# Side-chain replacements in a nanobody against a Zea Orphans transcription factor

Target sequence: MATQSPHVLVVDHSRVDCLVASIVLNSFNIRVTVAGGAMEALEFLDANNSHVDLILTDYCMPDMTGYDLLREVKESPRLKHIPVVITCTDVIPERIIECFEGGAEEYMIKPLKVSDVPRILSYM

Starting nanobody (VHH): QVQLQESGGGLVQPGGSLRLSCAASGFTSSDYRMSWVRQAPEKGLEWVSTIIAEFDIAYYKDSVKGRFTVSRDNAKNTLYLQMNSLKPEDAAQYYCARGVKPGRDGDEIPFDLRGQGTQVTVSS

Co-folded model of the target and the binder:
């Protein structure tokens, strides 16, 4: 019986950061879908895919931030069970607190590293 | 298995000090957000402080800021809460917990993610 691999939705407007995250996660047999922004991510989640095990989203995105995406996910009865991890280039205490208060599982500093993945897996 | 044991509580006069300890076993506490929470009689759980070792960040509820300091000894896998200038409103059962989001009052914490607590009593 084959075990299905975990599935992570990576949300980031930076194509380089999406690629880095994909390579790192794929090395742990994690399937990755990439969305270039929060609206694209919401369209993907809305279309018919309840098979996302975790959302990894950049904070600083144009139009809707990763925090805005977090709120949309956690306010949705259908989606709120999905763990959300925020990534950002900066350590800003007020932002970190706000993300956790909004329901995020974690706040990680970019670029995503191989050493981050066991912690990401622990949230699934 | 995750185990947390709090100690160091006791009776102290207003303005006094106590140092609480939280010994962790079954996991490496520096890999996780660790928090102090408290519960006064007939009240819900109140978040007190969180330490995130990765970022060398400690956060505190406004009412304890400047009076309480959270710290850790990684060699002993132990978390500390130094409480100075204690007030009657600080009297409570104090728990350490893993994975509590900063700034969240009233949340329940599964027993396997916290200890049994230690009592702090403040009286003249």
């Amino acid at each position: 019986m084959a075990t299905q691999s975990p599935h992570v939705l990576v949300v980031d407007h930076s194509r380089v950061d999406c690629l880095v995250a994909s390579i790192v996660l794929n090395s742990f047999n994690i399937r990755v879908t990439v969305a270039g922004g929060a609206m694209e991510a919401l369209e993907f989640l809305d279309a018919n895919n309840s098979h996302v095990d975790l959302i990894l989203t950049d904070y600083c995105m144009p139009d809707m931030t990763g925090y805005d995406l977090l709120r949309e996910v956690k306010e949705s009865p259908r989606l709120k069970h999905i763990p959300v991890v925020i990534t950002c280039t900066d350590v800003i205490p007020e932002r970190i607190i706000e993300c956790f208060e909004g329901g995020a599982e974690e706040y990680m500093i970019k670029p995503l590293k191989v050493s981050d993945v066991p912690r990401i897996l622990s949230y699934m | 298995q995750v185990q947390l044991q709090e100690s160091g509580g006791g009776l102290v006069q207003p303005g006094g000090s106590l140092r609480l300890s939280c010994a962790a076993s079954g996991f490496t506490s520096s890999d996780y957000r660790m928090s102090w929470v408290r519960q006064a009689p007939e009240k819900g759980l109140e978040w007190v402080s969180t330490i995130i070792a990765e970022f060398d960040i400690a956060y505190y509820k406004d009412s304890v800021k400047g009076r309480f300091t959270v710290s850790r000894d990684n060699a002993k896998n132990t978390l500390y809460l130094q409480m100075n200038s204690l007030k009657p409103e600080d009297a409570a059962q104090y728990y350490c917990a893993r994975g509590v989001k900063p700034g969240r009052d009233g949340d329940e914490i599964p027993f396997d993610l916290r200890g049994q607590g230690t009592q702090v009593t403040v009286s003249s």

The target is an Orphans transcription factor from Zea, or possibly one domain of it. Its site has a hydrophobic patch formed by helix residues Ile96, Ile97 and Phe100, strand residues Tyr107 and Ile109, and loop residue Val91. Glu101, Glu105, Glu106 and Arg119 supply nearby charges.

All structures and binding effects here are model predictions, not experimental findings. Numbering is sequential along each chain and follows no antibody scheme. Each step is compared with the parent, the best design so far, and only improvements are carried forward.

## R33D

Binder Arg33, in CDR1, rests against target Phe100, hydrogen-bonds to the Glu105 backbone and forms a salt bridge with Glu106. What does R33D do to binding?

Prediction: It weakens binding, and no reliable pose emerges. Aspartate probably lacks the reach of arginine and brings the opposite charge to an acidic surface.

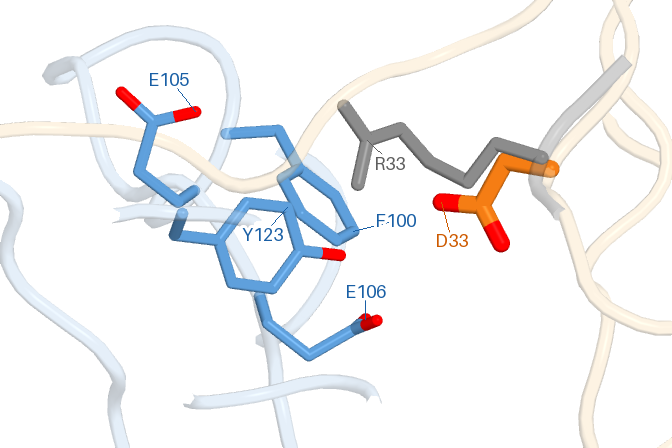
R33D beside target Phe100, Glu105 and Glu106, with the old side chain gray, the new one orange and target residues blue. Only one of the repeated predictions is pictured each time, with dashes for its possible hydrogen bonds; the text goes by what most predictions agree on, which may be fewer bonds.

## P110T

Binder Pro110, in CDR3, makes no consistent target contact. Suppose P110T is introduced. What happens to binding?

Prediction: It likely improves, and P110T joins the parent. Thr110 makes no consistent contact either, while binder Arg104 now approaches the like-charged target Arg71. These contacts do not explain the gain.

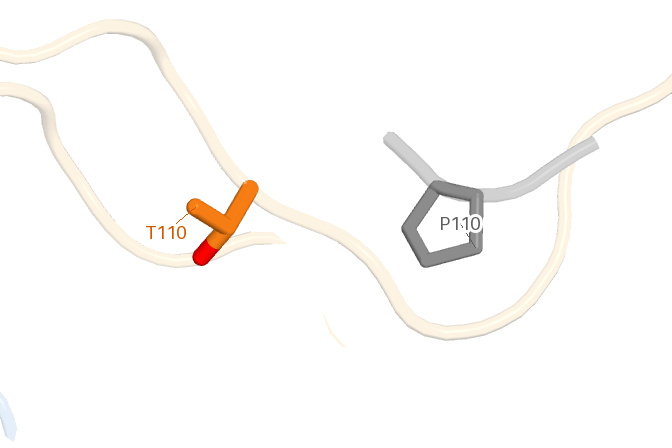
P110T, with no target residue close enough to show.

## R33Y

In this parent, binder Arg33 touches target Phe100 and hydrogen-bonds to the Glu105 backbone. Does R33Y improve, impair or maintain binding?

Prediction: It likely impairs binding severely, leaving the pose uncertain. A rigid, neutral ring may be unable to copy arginine's combination of flexible stem and charged tip.

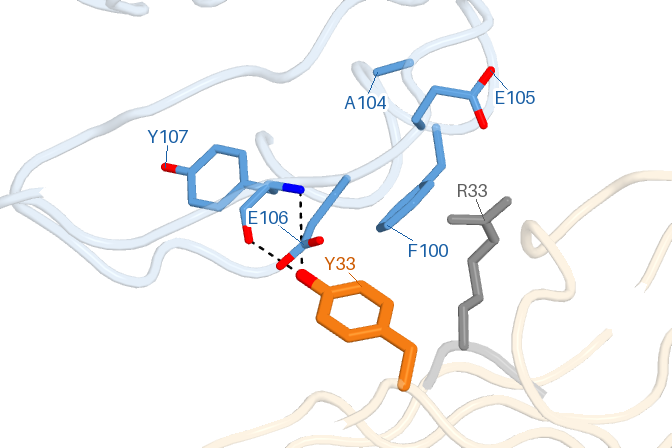
R33Y beside target Phe100, Glu105 and Glu106.

## E54K

Binder Glu54, in CDR2, lies near target Glu106, another negative charge. What does E54K do to binding?

Prediction: It strengthens binding and is kept. Lys54 only grazes target Tyr107. Binder Arg104 leaves target Arg71 and gains a hydrogen bond to the Gly102 backbone, while binder Arg33 loses its bond to target Glu105. Reduced charge repulsion plausibly accounts for the gain.

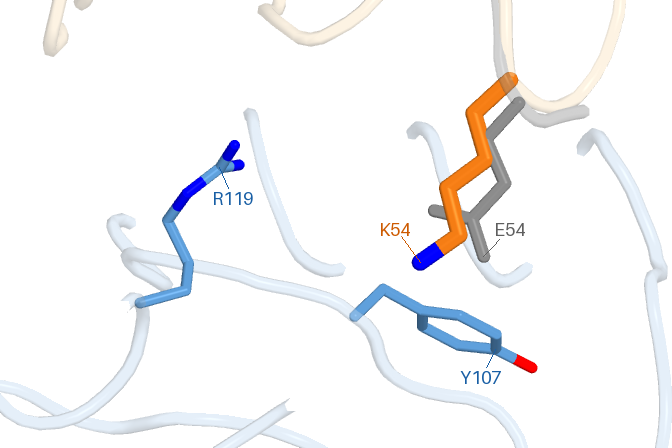
E54K beside target Tyr107 and Arg119.

## R33Y/F55L

Binder Arg33 contacts target Phe100, and binder Phe55, in CDR2, nestles among target Val91, Ile96, Tyr107 and Ile109. Suppose R33Y/F55L is introduced. What happens to binding?

Prediction: It probably weakens greatly, with no dependable pose. R33Y alone is damaging in an earlier parent, so this pair says little about F55L.

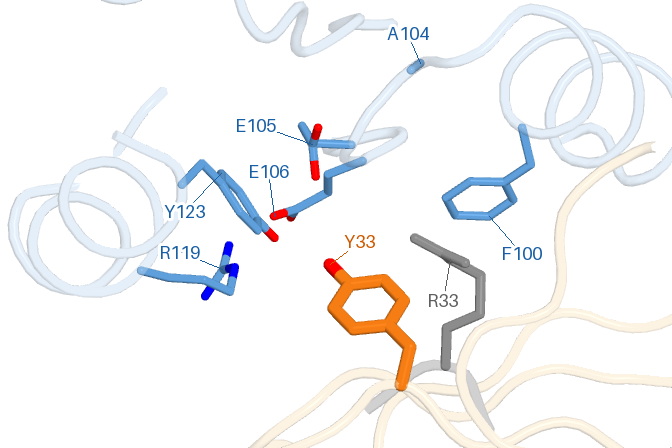
The R33Y replacement beside target Phe100, Glu105 and Glu106.

## Y59H

Binder Tyr59, in CDR2, lies against Ile97 and Glu101 on the target helix. Does Y59H improve, impair or maintain binding?

Prediction: It likely impairs binding severely, and the binder cannot be placed with confidence. Histidine's smaller, more polar ring may cover target Ile97 poorly.

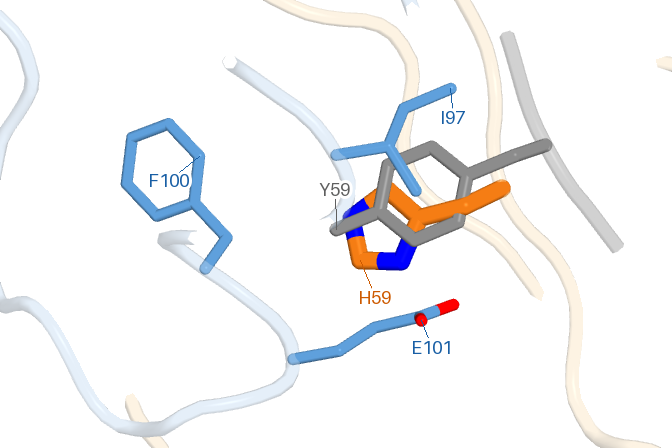
Y59H beside target Ile97, Phe100 and Glu101.

## I52V

Binder Ile52, in CDR2, presses against target Phe100. What does I52V do to binding?

Prediction: It weakens binding sharply, and no clear pose remains. Valine is only one carbon smaller, which suggests that the fit against the target ring has little slack.

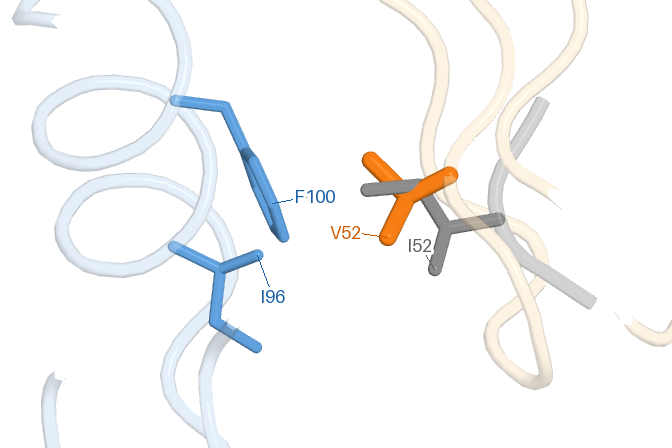
I52V beside target Ile96 and Phe100.

## R33M/Y59F

Binder Arg33 meets target Phe100, while binder Tyr59 meets target Ile97 and Glu101. Suppose R33M/Y59F is introduced. How does binding respond?

Prediction: It probably weakens greatly, leaving the pose unresolved. Both replacements keep much of the bulk but remove polar groups. The charge, the hydroxyl or both may matter, and this step cannot separate them.

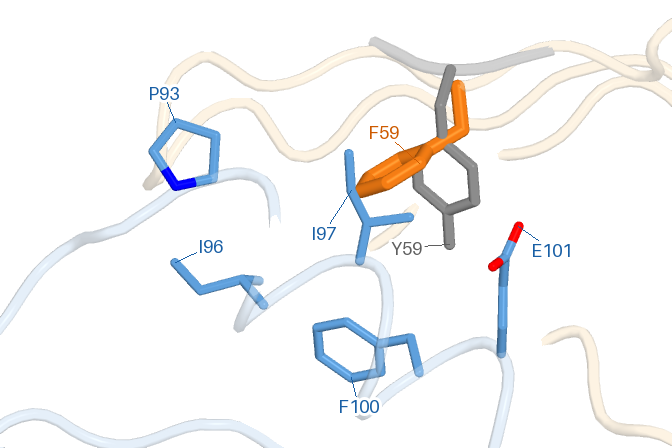
The Y59F replacement beside target Ile97, Phe100 and Glu101.

## Y59N

Binder Tyr59 spans target Ile97 and Glu101. Does Y59N improve, impair or maintain binding?

Prediction: It likely impairs binding severely, with no trustworthy pose. Asparagine can form hydrogen bonds, but it probably lacks the length and surface needed against the helix.

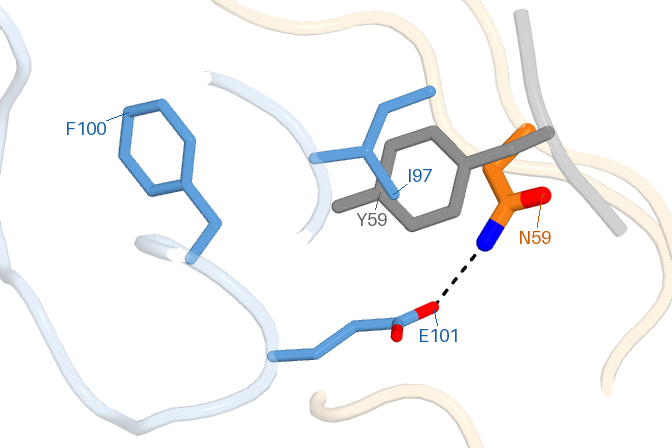
Y59N beside target Ile97, Phe100 and Glu101.

## I57W

Binder Ile57, in CDR2, fits against target Pro93, Ile96 and Ile97. What does I57W do to binding?

Prediction: It weakens binding sharply, and the bound arrangement becomes uncertain. Tryptophan is also hydrophobic, but its double ring is probably too large for this space.

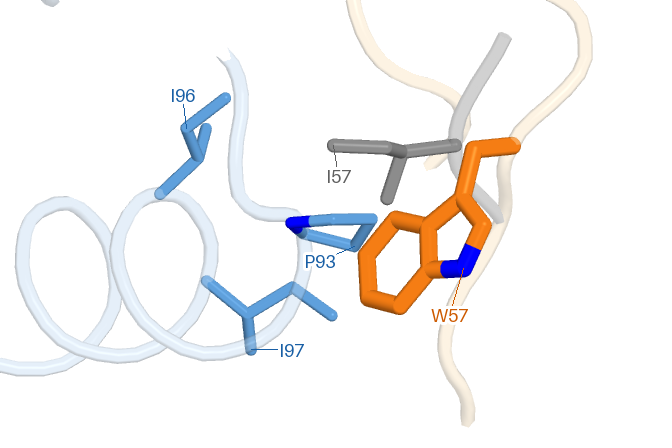
I57W beside target Pro93, Ile96 and Ile97.

## P102L/R104I

In CDR3, binder Pro102 skims target Phe100, Glu101 and Gly103. Binder Arg104 leans on target Lys74 and hydrogen-bonds to the Gly102 backbone. Suppose P102L/R104I is introduced. What happens to binding?

Prediction: Probably little changes, and the parent stays. Leu102 has no consistent contact, while Ile104 lacks the hydrogen bond but touches target Lys74 and Glu75. New packing may offset the losses, though the individual effects are unknown.

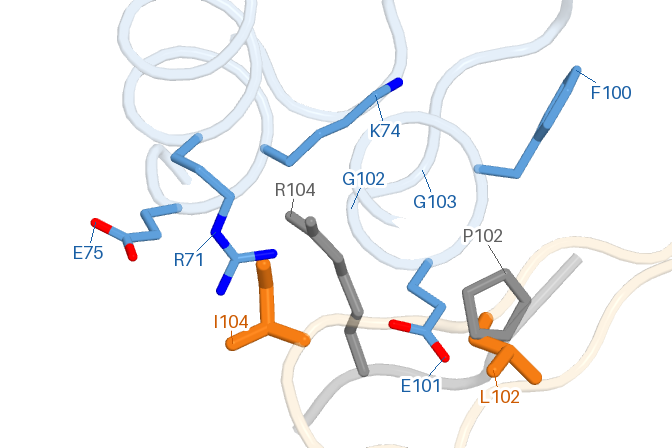
P102L/R104I beside target Lys74, Glu75, Phe100 and Gly102.

## F55L

Binder Phe55 contacts target Val91, Ile96, Tyr107 and Ile109. Does F55L alone improve, impair or maintain binding?

Prediction: It likely impairs binding severely, and no convincing pose is found. Leucine remains hydrophobic but probably cannot span these residues as a broad, flat ring does.

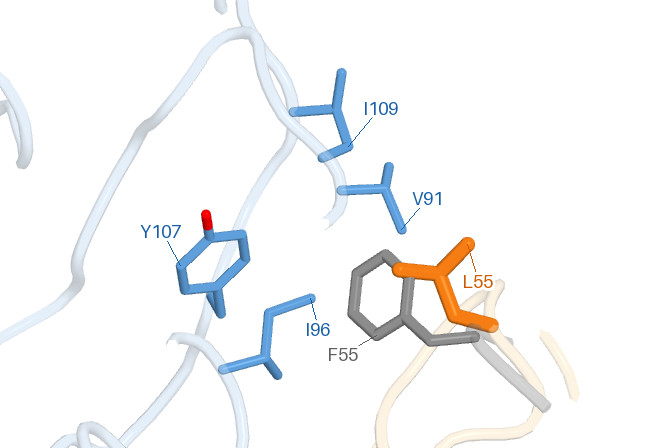
F55L beside target Val91, Ile96, Tyr107 and Ile109.

## Y59L

Binder Tyr59 rests on target Ile97 and Glu101. What does Y59L do to binding?

Prediction: It weakens binding sharply, leaving the placement in doubt. Taken with histidine and asparagine, leucine suggests that neither polarity nor hydrophobicity makes up for tyrosine's size and shape.

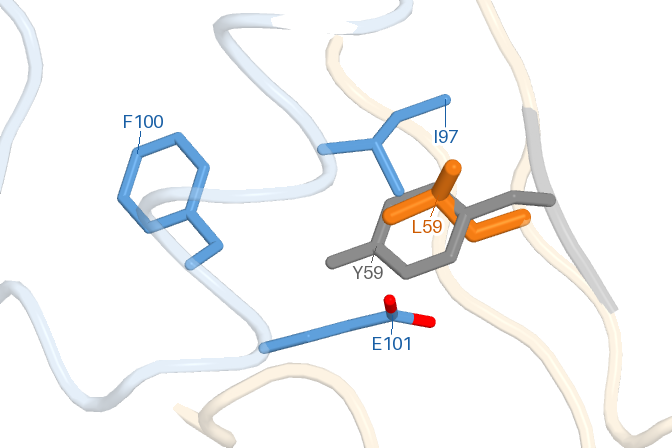
Y59L beside target Ile97, Phe100 and Glu101.

## A58T/F111L

Neither binder Ala58, in CDR2, nor binder Phe111, in CDR3, consistently touches the target. Suppose A58T/F111L is introduced. What happens to binding?

Prediction: It likely improves, and both replacements join the parent. Neither new residue makes a lasting target contact, so the contacts offer no explanation. An effect on loop shape is possible, but neither replacement can be credited alone.

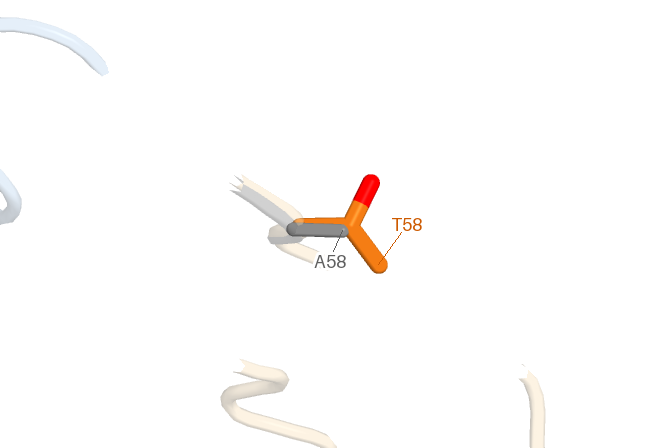
The A58T replacement, with no target residue close enough to show.

## P102E

Binder Pro102 now sits against target Gly103. Does P102E improve, impair or maintain binding?

Prediction: It likely impairs binding. The new Glu102 only brushes target Glu101. Lost packing and an added negative charge near an acidic residue may both contribute.

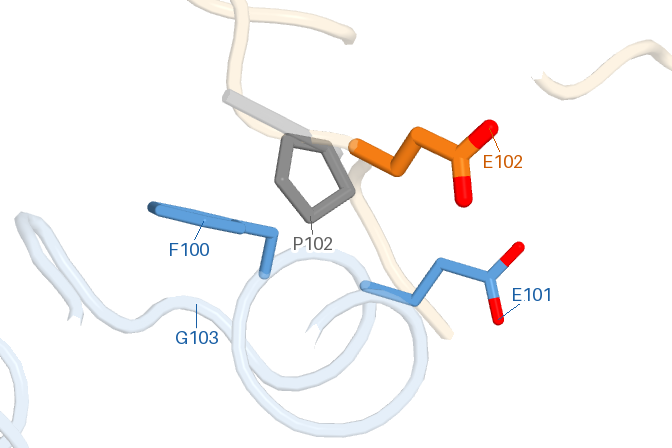
P102E beside target Phe100, Glu101 and Gly103.

## F55M

Binder Phe55 covers target Val91, Ile96, Tyr107 and Ile109. What does F55M do to binding?

Prediction: It weakens binding sharply, with no reliable pose. Like leucine, flexible methionine seems a poor substitute for an aromatic ring on this patch.

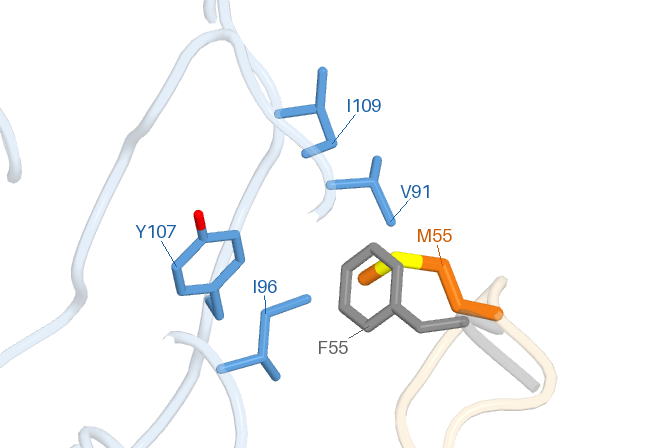
F55M beside target Val91, Ile96, Tyr107 and Ile109.

## The resulting design

The best design carries E54K/A58T/P110T/F111L. It is predicted to bind far better than the start, and its interface is modelled with moderate confidence.

Final sequence: QVQLQESGGGLVQPGGSLRLSCAASGFTSSDYRMSWVRQAPEKGLEWVSTIIAKFDITYYKDSVKGRFTVSRDNAKNTLYLQMNSLKPEDAAQYYCARGVKPGRDGDEITLDLRGQGTQVTVSS

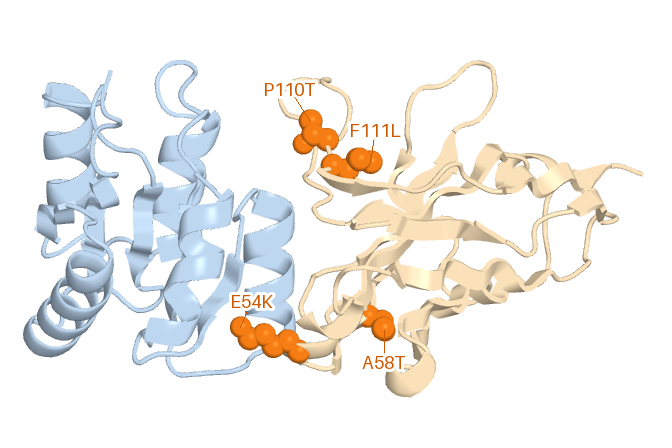
The whole final complex, with the target pale blue, the binder pale orange and side chains that differ from the start as orange spheres.

## What this target wants from a binder

The predictions favor a closely fitted hydrophobic face on CDR2. On the binder, that means aromatic Phe55 over target Val91, Ile96, Tyr107 and Ile109, and Tyr59 along target Ile97 and Glu101. Branched binder residues Ile52 and Ile57 fit the target helix, and the binder's long, positive Arg33 joins Ile52 against target Phe100.

Around this core, the predictions prefer lysine to glutamate at binder position 54. In the final model, binder Lys101 pairs with target Glu105, and binder Asp31 and Tyr32 engage target Arg119, although no step tests these contacts. Binder Thr110 and the Thr58/Leu111 pair are favored without consistently touching the target.

The predictions argue against acidic side chains at binder positions 33, 54 and 102, tyrosine at 33, smaller side chains at 52, 55 and 59, and the bulk of tryptophan at 57. In the core, shape appears to matter as well as hydrophobicity.